Mutating an antibody Fv against a MIP18 family-like protein

An arginine on a target helix, hydrogen-bonded by two loops of the starting antibody, marks this site. The target is a MIP18 family-like domain-containing protein from unclassified Candidatus Omnitrophota. All structures and binding outcomes here are computed, not measured.

Target sequence: MPTREEVIEAVKQVYDPEIPVNVYDLGLIYEINVQGQKVVLKMTLTSQGCPSARELPDMVRTRIAVLPNVQDVDVQLVWDPAWNPSMISPQGKQILKLEDEY

Starting Fv: VH: EVKLVESGGGLVKPGGSLKLSCTASGITLSNNAMSWVRQIPEKRLEWVASIYTSGSIYYPDSVKGRFTISRDNVRNILYLQMSSLRSEDTALYYCARDAFLNYWGQGTLVTVSS VL: DIVMTQAAFSNPVTLGTSASISCRSTKSITSGYNGDNLYWYLQKPGQSPQLLIYQNTNRYSGVPDRFSSSGSGTDFTLRISRVEAEDVGVYYCAQGTGTPYTFGGGTKLEIK

Structure prediction before any mutation:
Amino acid sequence: MPTREEVIEAVKQVYDPEIPVNVYDLGLIYEINVQGQKVVLKMTLTSQGCPSARELPDMVRTRIAVLPNVQDVDVQLVWDPAWNPSMISPQGKQILKLEDEY
Amino acid sequence: EVKLVESGGGLVKPGGSLKLSCTASGITLSNNAMSWVRQIPEKRLEWVASIYTSGSIYYPDSVKGRFTISRDNVRNILYLQMSSLRSEDTALYYCARDAFLNYWGQGTLVTVSS
Amino acid sequence: DIVMTQAAFSNPVTLGTSASISCRSTKSITSGYNGDNLYWYLQKPGQSPQLLIYQNTNRYSGVPDRFSSSGSGTDFTLRISRVEAEDVGVYYCAQGTGTPYTFGGGTKLEIK
Repeated sequence: MPTREEVIEAVKQVYDPEIPVNVYDLGLIYEINVQGQKVVLKMTLTSQGCPSARELPDMVRTRIAVLPNVQDVDVQLVWDPAWNPSMISPQGKQILKLEDEY
Repeated sequence: EVKLVESGGGLVKPGGSLKLSCTASGITLSNNAMSWVRQIPEKRLEWVASIYTSGSIYYPDSVKGRFTISRDNVRNILYLQMSSLRSEDTALYYCARDAFLNYWGQGTLVTVSS
Repeated sequence: DIVMTQAAFSNPVTLGTSASISCRSTKSITSGYNGDNLYWYLQKPGQSPQLLIYQNTNRYSGVPDRFSSSGSGTDFTLRISRVEAEDVGVYYCAQGTGTPYTFGGGTKLEIK
């Protein structure tokens, strides 16, 4: 059976197309639920209007789907609560400090 | 266990039509990007259609307008409707889960010949 | 279209030695921070293709660590250390950066 930790590590390999932080540390992952060989994940995007971000849920699904003992992945795109920068993890904030702060 | 089984291949004349099916078990098609990939015997593989979980659909120019990918989420079946078939469409047609194409069926052979 | 090029044959190899299979693309296949969208597949005689490597550096589940992929941008190499009899088949590279997604012509690995 996949572990929640294995799913988190897979998700950390997926990067937002516009922000140089992986989607987990960027705070885009709202829920991870491991149900045997099925993973149910709720996530959001930084903006509804970015065309390149429309593929991000599929990238997340794909990286989880190739984990050992994962047969099915349900990635649900949700908009409530709306994402905001306070959701960025401490590690994500540290990475971004090397650029410019807002 | 994930299984993908293609069917519906056969002999068809140029200009004809054929509908391929892929029956899936062990995965839910609405939760997966799915693709059709064809292989001309002893030659390279060619991607021919994808459908993503969003419902977005993509084709290469070689089949656009002639092939239609679709799915029946209740029966868990993926389809490829082919029309205006040409001799160069002769190939073994695979369905695959588009998680880097990590699962493939056995393929169903389509032969387009006079 | 991005063309993926492979030689049709590798030099025959002795069991237990190393083999290398090259793949070249006509355009860079990087996807920014997500790395290179290069995939390797093995098709054994009479079988469907099977995934070996995804996004250039990741071995798929169950693939032995004697398989590795290196390179970047437009030039990639699959290396197989300590070749075994079951490694016989045709190796395909592929790119998934842009539409249409494209495959190399395949490289046949033969045991001497």

Numbering is sequential along each chain. HC and LC mark the antibody's heavy and light chains, and unmarked residues are the target's. Each mutant is compared with the parent, the best design so far.

1. HC Phe100, in CDR-H3, packs against Thr62, Arg63 and Val66. Would HC F100L be a stronger or a weaker candidate for binding? Result: Weaker, the prediction suggests. Leucine makes no lasting contact, and hydrogen bonds from HC Arg97 to Gln71 and HC Asp98 to Arg61 disappear. Spanning this helical patch probably takes the broader ring.

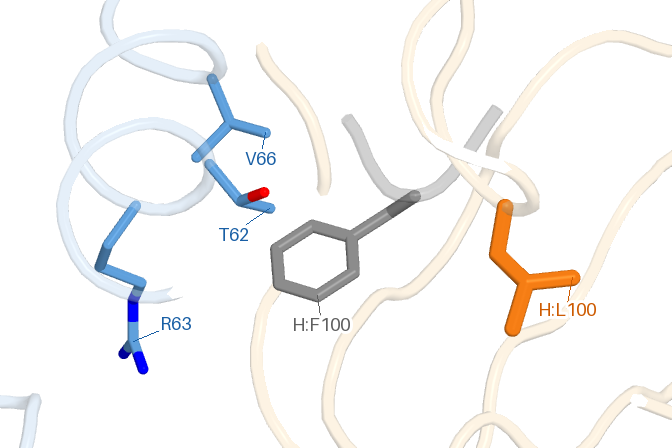
HC F100L beside Thr62, Arg63 and Val66, with the old side chain gray, the new one orange and target residues blue. Here and below, any dashes link polar atoms that lie close in one sampled model; the description keeps to bonds found in a majority of the models.

2. HC Asn31, in CDR-H1, rests on Asp74, HC Ala99 rests on Thr62, and LC Thr99, in CDR-L3, has no steady contact. Could HC N31Y/A99G with LC T99Y give a tighter hold? Result: Yes, a tighter hold is predicted, and this mutant becomes the parent. The pose shifts. HC Tyr31 lies against Lys38, Asp72 and Asp74 and pairs backbones with Val73 and Asp74. HC Gly99 lets go of Thr62, LC Tyr99 reaches Arg54, and HC Tyr52 gains a hydrogen bond to Asp58. The added rings may cover more surface, though no single mutation can be credited.

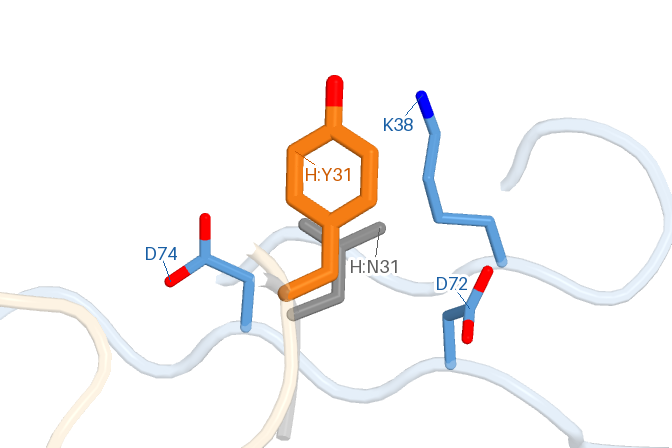
HC N31Y with Lys38, Asp72 and Asp74, the old binder laid onto the new pose.

3. HC Asn32 hydrogen-bonds to Asp72 and the Val73 backbone, HC Arg97 bonds to the Gln71 backbone, and HC Asp98 sits near the like-charged Asp58. Does HC N32F/R97G/D98S show enhanced affinity over the parent? Result: No, predicted affinity is greatly diminished. No reliable binding mode emerges. Phenylalanine and glycine cannot make those side-chain hydrogen bonds, a plausible cause, but the mutations' effects are entangled.

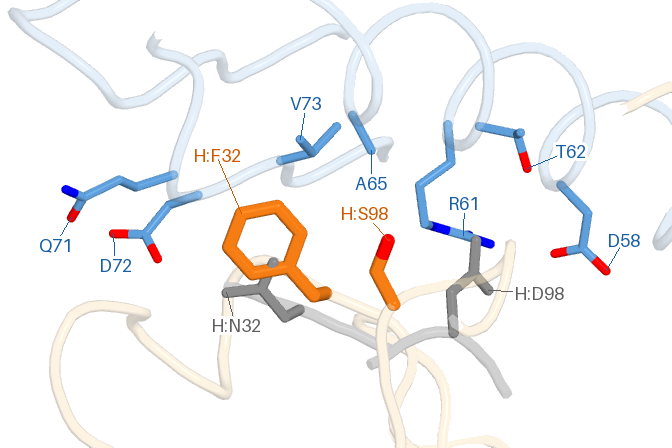
HC N32F and D98S on the parent's pose, near Asp58, Arg61, Thr62, Ala65 and Gln71 to Val73.

4. HC Tyr31 covers Lys38, Asp72 and Asp74 on the target's strands. True or false: HC Y31R weakens binding. Result: True, it is predicted to become far weaker. The complex cannot be placed with confidence. Although arginine might pair with the aspartates, it probably loses the ring's packing and may be repelled by Lys38.

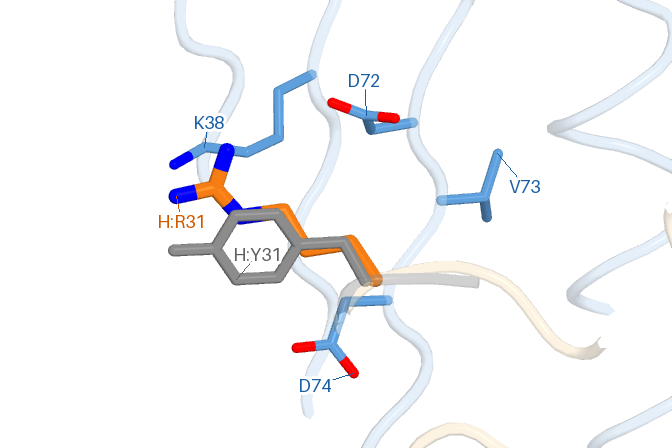
HC Y31R on the parent's pose, with Lys38, Asp72, Val73 and Asp74.

5. HC Ile27, in CDR-H1, only grazes Gln71 and Asp72. Would HC I27Y be a stronger or a weaker candidate? Result: Much weaker, by prediction. Its placement becomes uncertain. Such light contacts explain little, but a bulky ring may distort the loop carrying HC Tyr31 and HC Asn32.

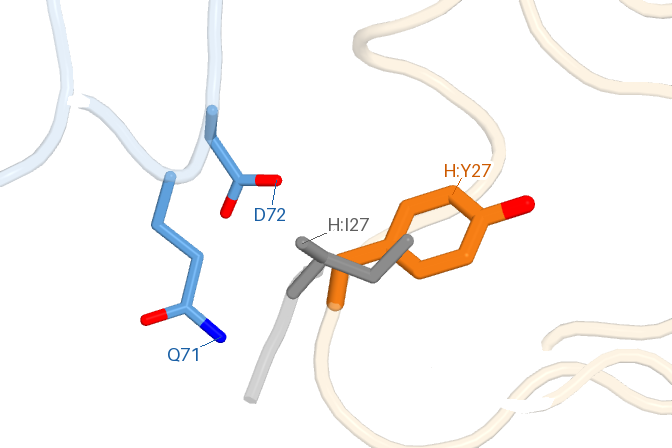
HC I27Y beside Gln71 and Asp72.

6. HC Asp98, in CDR-H3, puts a negative charge near Asp58. Could HC D98S alone tighten the hold? Result: No, the modelled hold is far looser. Serine finds no steady partner and the pose shifts. HC Thr53 gains Arg61, but HC Tyr31 and HC Asn32 lose their hydrogen bonds to the strand backbone. The aspartate may help position the loops, outweighing any repulsion.

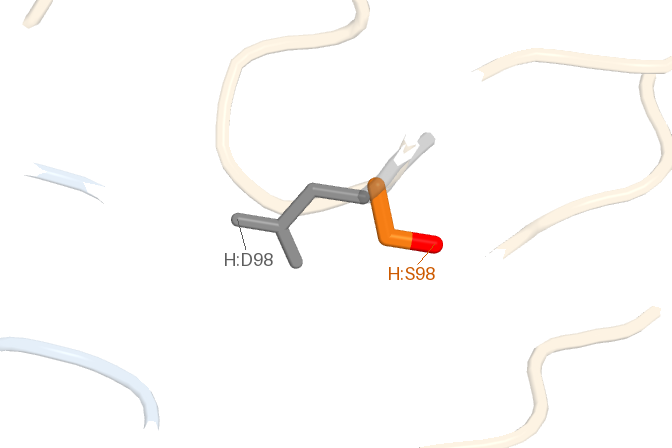
HC D98S, the old binder laid onto the new pose, with no target residue close enough to draw.

7. HC Asn102 brushes Ala65, LC Gly96 brushes Glu55, and LC Tyr33, in CDR-L1, packs against Tyr15, Glu18, Ile19 and Pro20. Does HC N102S with LC Y33I/G96Y enhance affinity? Result: No, computed affinity drops sharply. No dependable pose is found. Losing the ring against that largely nonpolar loop, or crowding the glycine's position, could each be responsible.

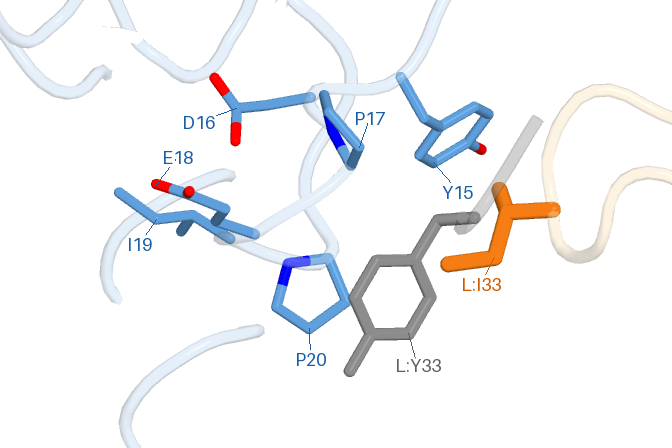
LC Y33I against the target loop from Tyr15 to Pro20.

8. HC Tyr31 lies on the strands, and HC Leu101 has no regular target contact. HC Tyr52, in CDR-H2, packs against Arg54, Asp58 and Arg61 and hydrogen-bonds to Asp58. True or false: HC Y31R/Y52W/L101Y weakens binding. Result: True, predicted binding is far weaker. The pose is unresolved. HC Y31R has this effect alone, so little can be inferred about the other mutations.

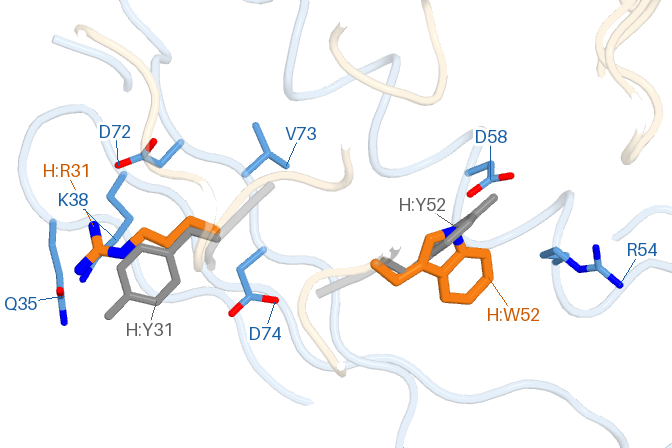
HC Y52W and Y31R on the parent's pose, near Lys38, Arg54, Asp58 and Asp72 to Asp74.

9. HC Arg97, in CDR-H3, hydrogen-bonds to the Gln71 backbone. Would HC R97H be a stronger or a weaker candidate? Result: Far weaker, the model suggests. It settles into no convincing pose. Histidine, shorter and mostly uncharged, probably cannot reach the backbone carbonyl as arginine does.

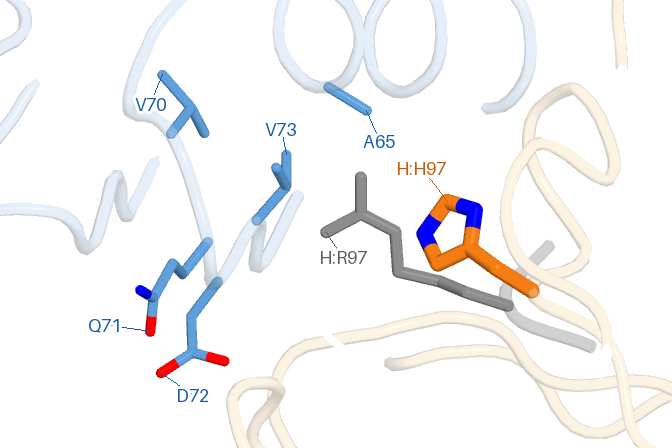
HC R97H on the parent's pose, near Ala65 and Val70 to Val73.

10. LC Thr30, in CDR-L1, has no persistent target contact. Could LC T30S give a tighter hold? Result: Yes, a much tighter hold is predicted, and the mutation is carried forward. Serine also stays off the target. HC Asn32 trades the Val73 backbone for that of Gln71, HC Arg97 adds a hydrogen bond to the Val70 backbone, and HC Tyr31 gives up backbone pairing while packing against Val73. How so small a mutation acts at this distance is unexplained.

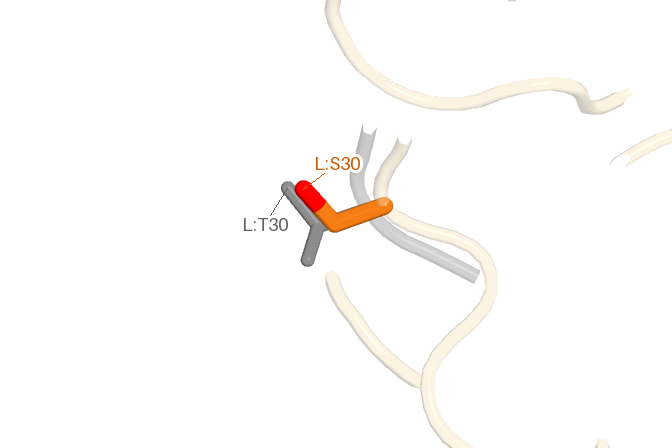
LC T30S, the old binder laid onto the new pose, with no target residue close enough to draw.

11. HC Ala33, in CDR-H1, just skims Arg61. Does HC A33P show enhanced affinity? Result: No, expected affinity is much diminished. Proline skims Arg61 too. LC Gln55 and LC Asn58 gain hydrogen bonds to Arg63, but HC Gly26 and HC Asn32 lose theirs to Gln71, and HC Tyr31 leaves Val73. Proline's rigid backbone may bend CDR-H1 out of place.

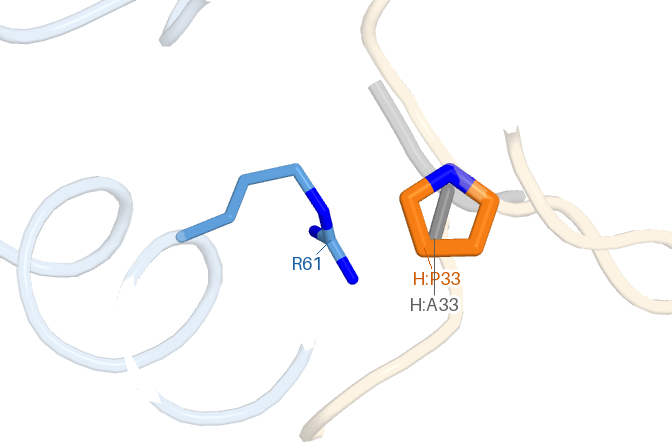
HC A33P beside Arg61.

12. HC Gly26, in CDR-H1, hydrogen-bonds through its backbone to Gln71. True or false: HC G26P weakens binding. Result: False; predicted binding barely shifts, and the parent stays. Proline packs against Gln71 instead, which may offset the lost bond.

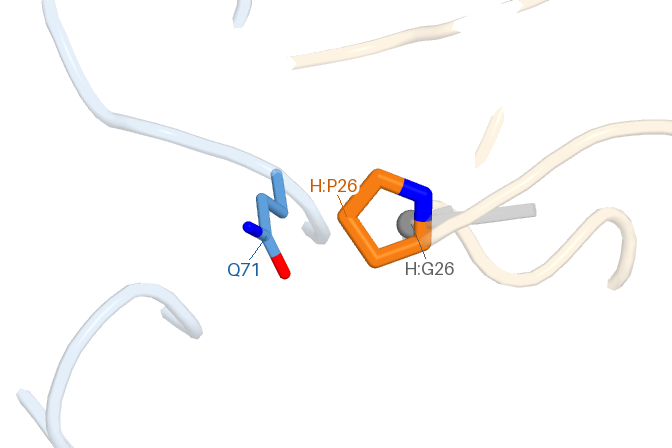
HC G26P beside Gln71.

13. HC Ala33 makes only glancing contact with Arg61. Would HC A33S be a stronger or a weaker candidate? Result: Weaker, as computed. Serine does hydrogen-bond to Asp58 and Arg61, so contacts alone do not explain the loss. These bonds may not repay the cost of stripping water from polar groups.

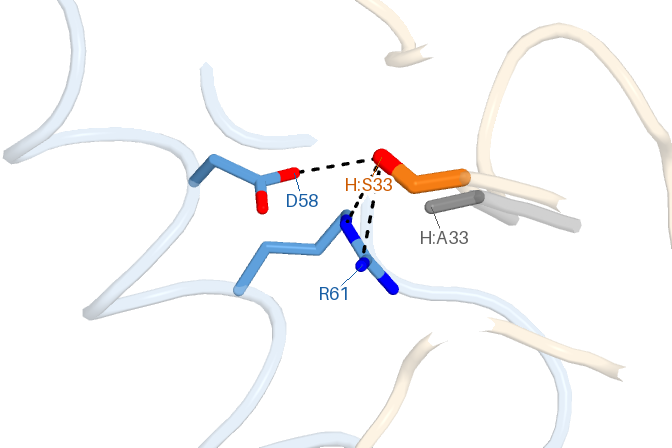
HC A33S with Asp58 and Arg61.

14. LC Pro100, in CDR-L3, makes no stable contact with the target. Could LC P100S tighten the hold? Result: Yes, the modelled hold is tighter, and this mutant becomes the parent. Serine makes no stable contact either, but neighbouring LC Tyr99 now packs against Glu55 and Asp58 and hydrogen-bonds to Asp58. A freer backbone may let that ring settle onto the helix.

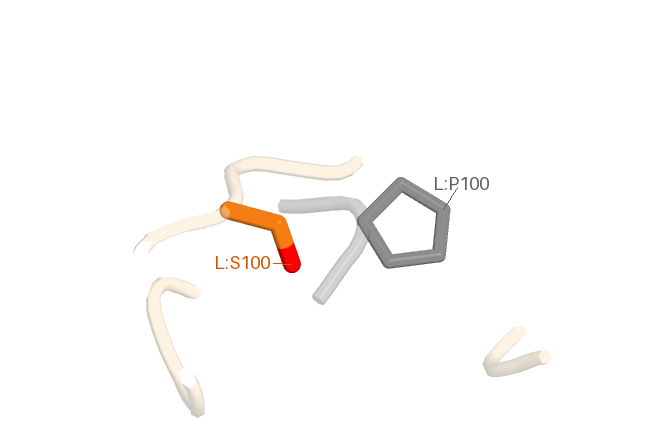
LC P100S, with no target residue close enough to draw.

15. HC Thr28, in CDR-H1, hydrogen-bonds to Asp72 through both backbone and side chain. Does HC T28Y show enhanced affinity? Result: No, predicted affinity is comparable, and the parent stays. Tyrosine keeps the backbone bond and packs against Asp72, while HC Gly26 loses its bond to Gln71. The packing apparently balances the lost hydrogen bonds.

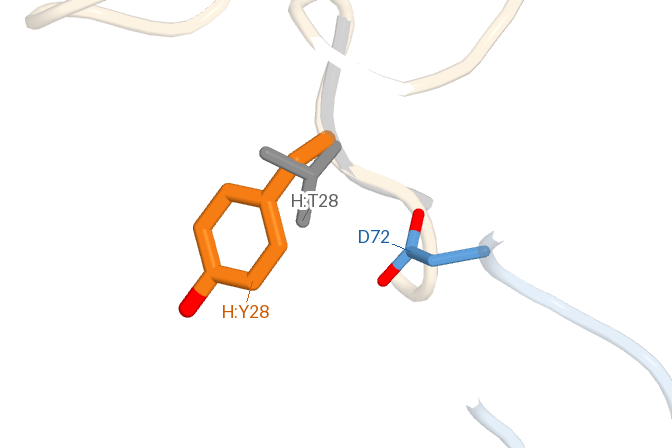
HC T28Y beside Asp72.

The best design overall carries HC N31Y/A99G and LC T30S/T99Y/P100S. Its interface is confidently modelled, and it is predicted to bind far better than the start.

Final Fv: VH: EVKLVESGGGLVKPGGSLKLSCTASGITLSYNAMSWVRQIPEKRLEWVASIYTSGSIYYPDSVKGRFTISRDNVRNILYLQMSSLRSEDTALYYCARDGFLNYWGQGTLVTVSS VL: DIVMTQAAFSNPVTLGTSASISCRSTKSISSGYNGDNLYWYLQKPGQSPQLLIYQNTNRYSGVPDRFSSSGSGTDFTLRISRVEAEDVGVYYCAQGTGYSYTFGGGTKLEIK

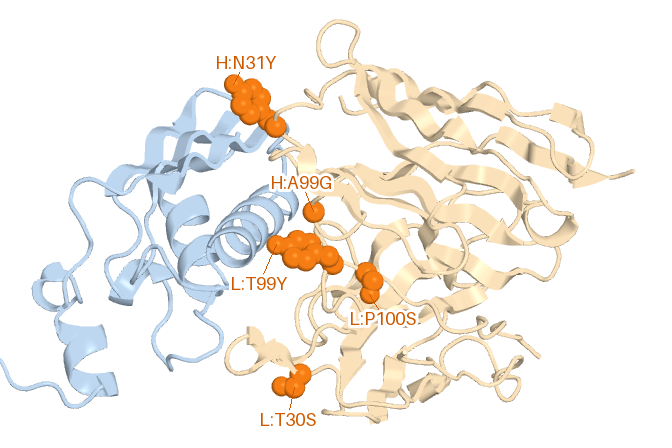
The final complex, target pale blue and binder pale orange, with side chains that differ from the start as orange spheres.

What does this target want? The predictions favor aromatic rings on its flanking surfaces: HC Tyr31 over Lys38 and Asp72 to Asp74, and HC Phe100 over Thr62, Arg63 and Val66. Between them, they favor a long hydrogen-bond donor, HC Arg97, reaching the backbone of Ala65, Val70 and Gln71, and an acid, HC Asp98, which forms a salt bridge with Arg61 in the final model.

Polar HC Asn32 at Gln71 and Asp72, LC Tyr33 on the Tyr15 loop and LC Tyr99 at Glu55 and Asp58 also carry contacts, though none is mutated alone. Serines at LC 30 and 100 appear to help indirectly, and HC 26 and 28 tolerate the swaps tried. The predictions advise against arginine at HC 31, shorter side chains at HC 97, 98 and 100, tyrosine at HC 27, and proline or serine in place of HC Ala33, even when new hydrogen bonds appear.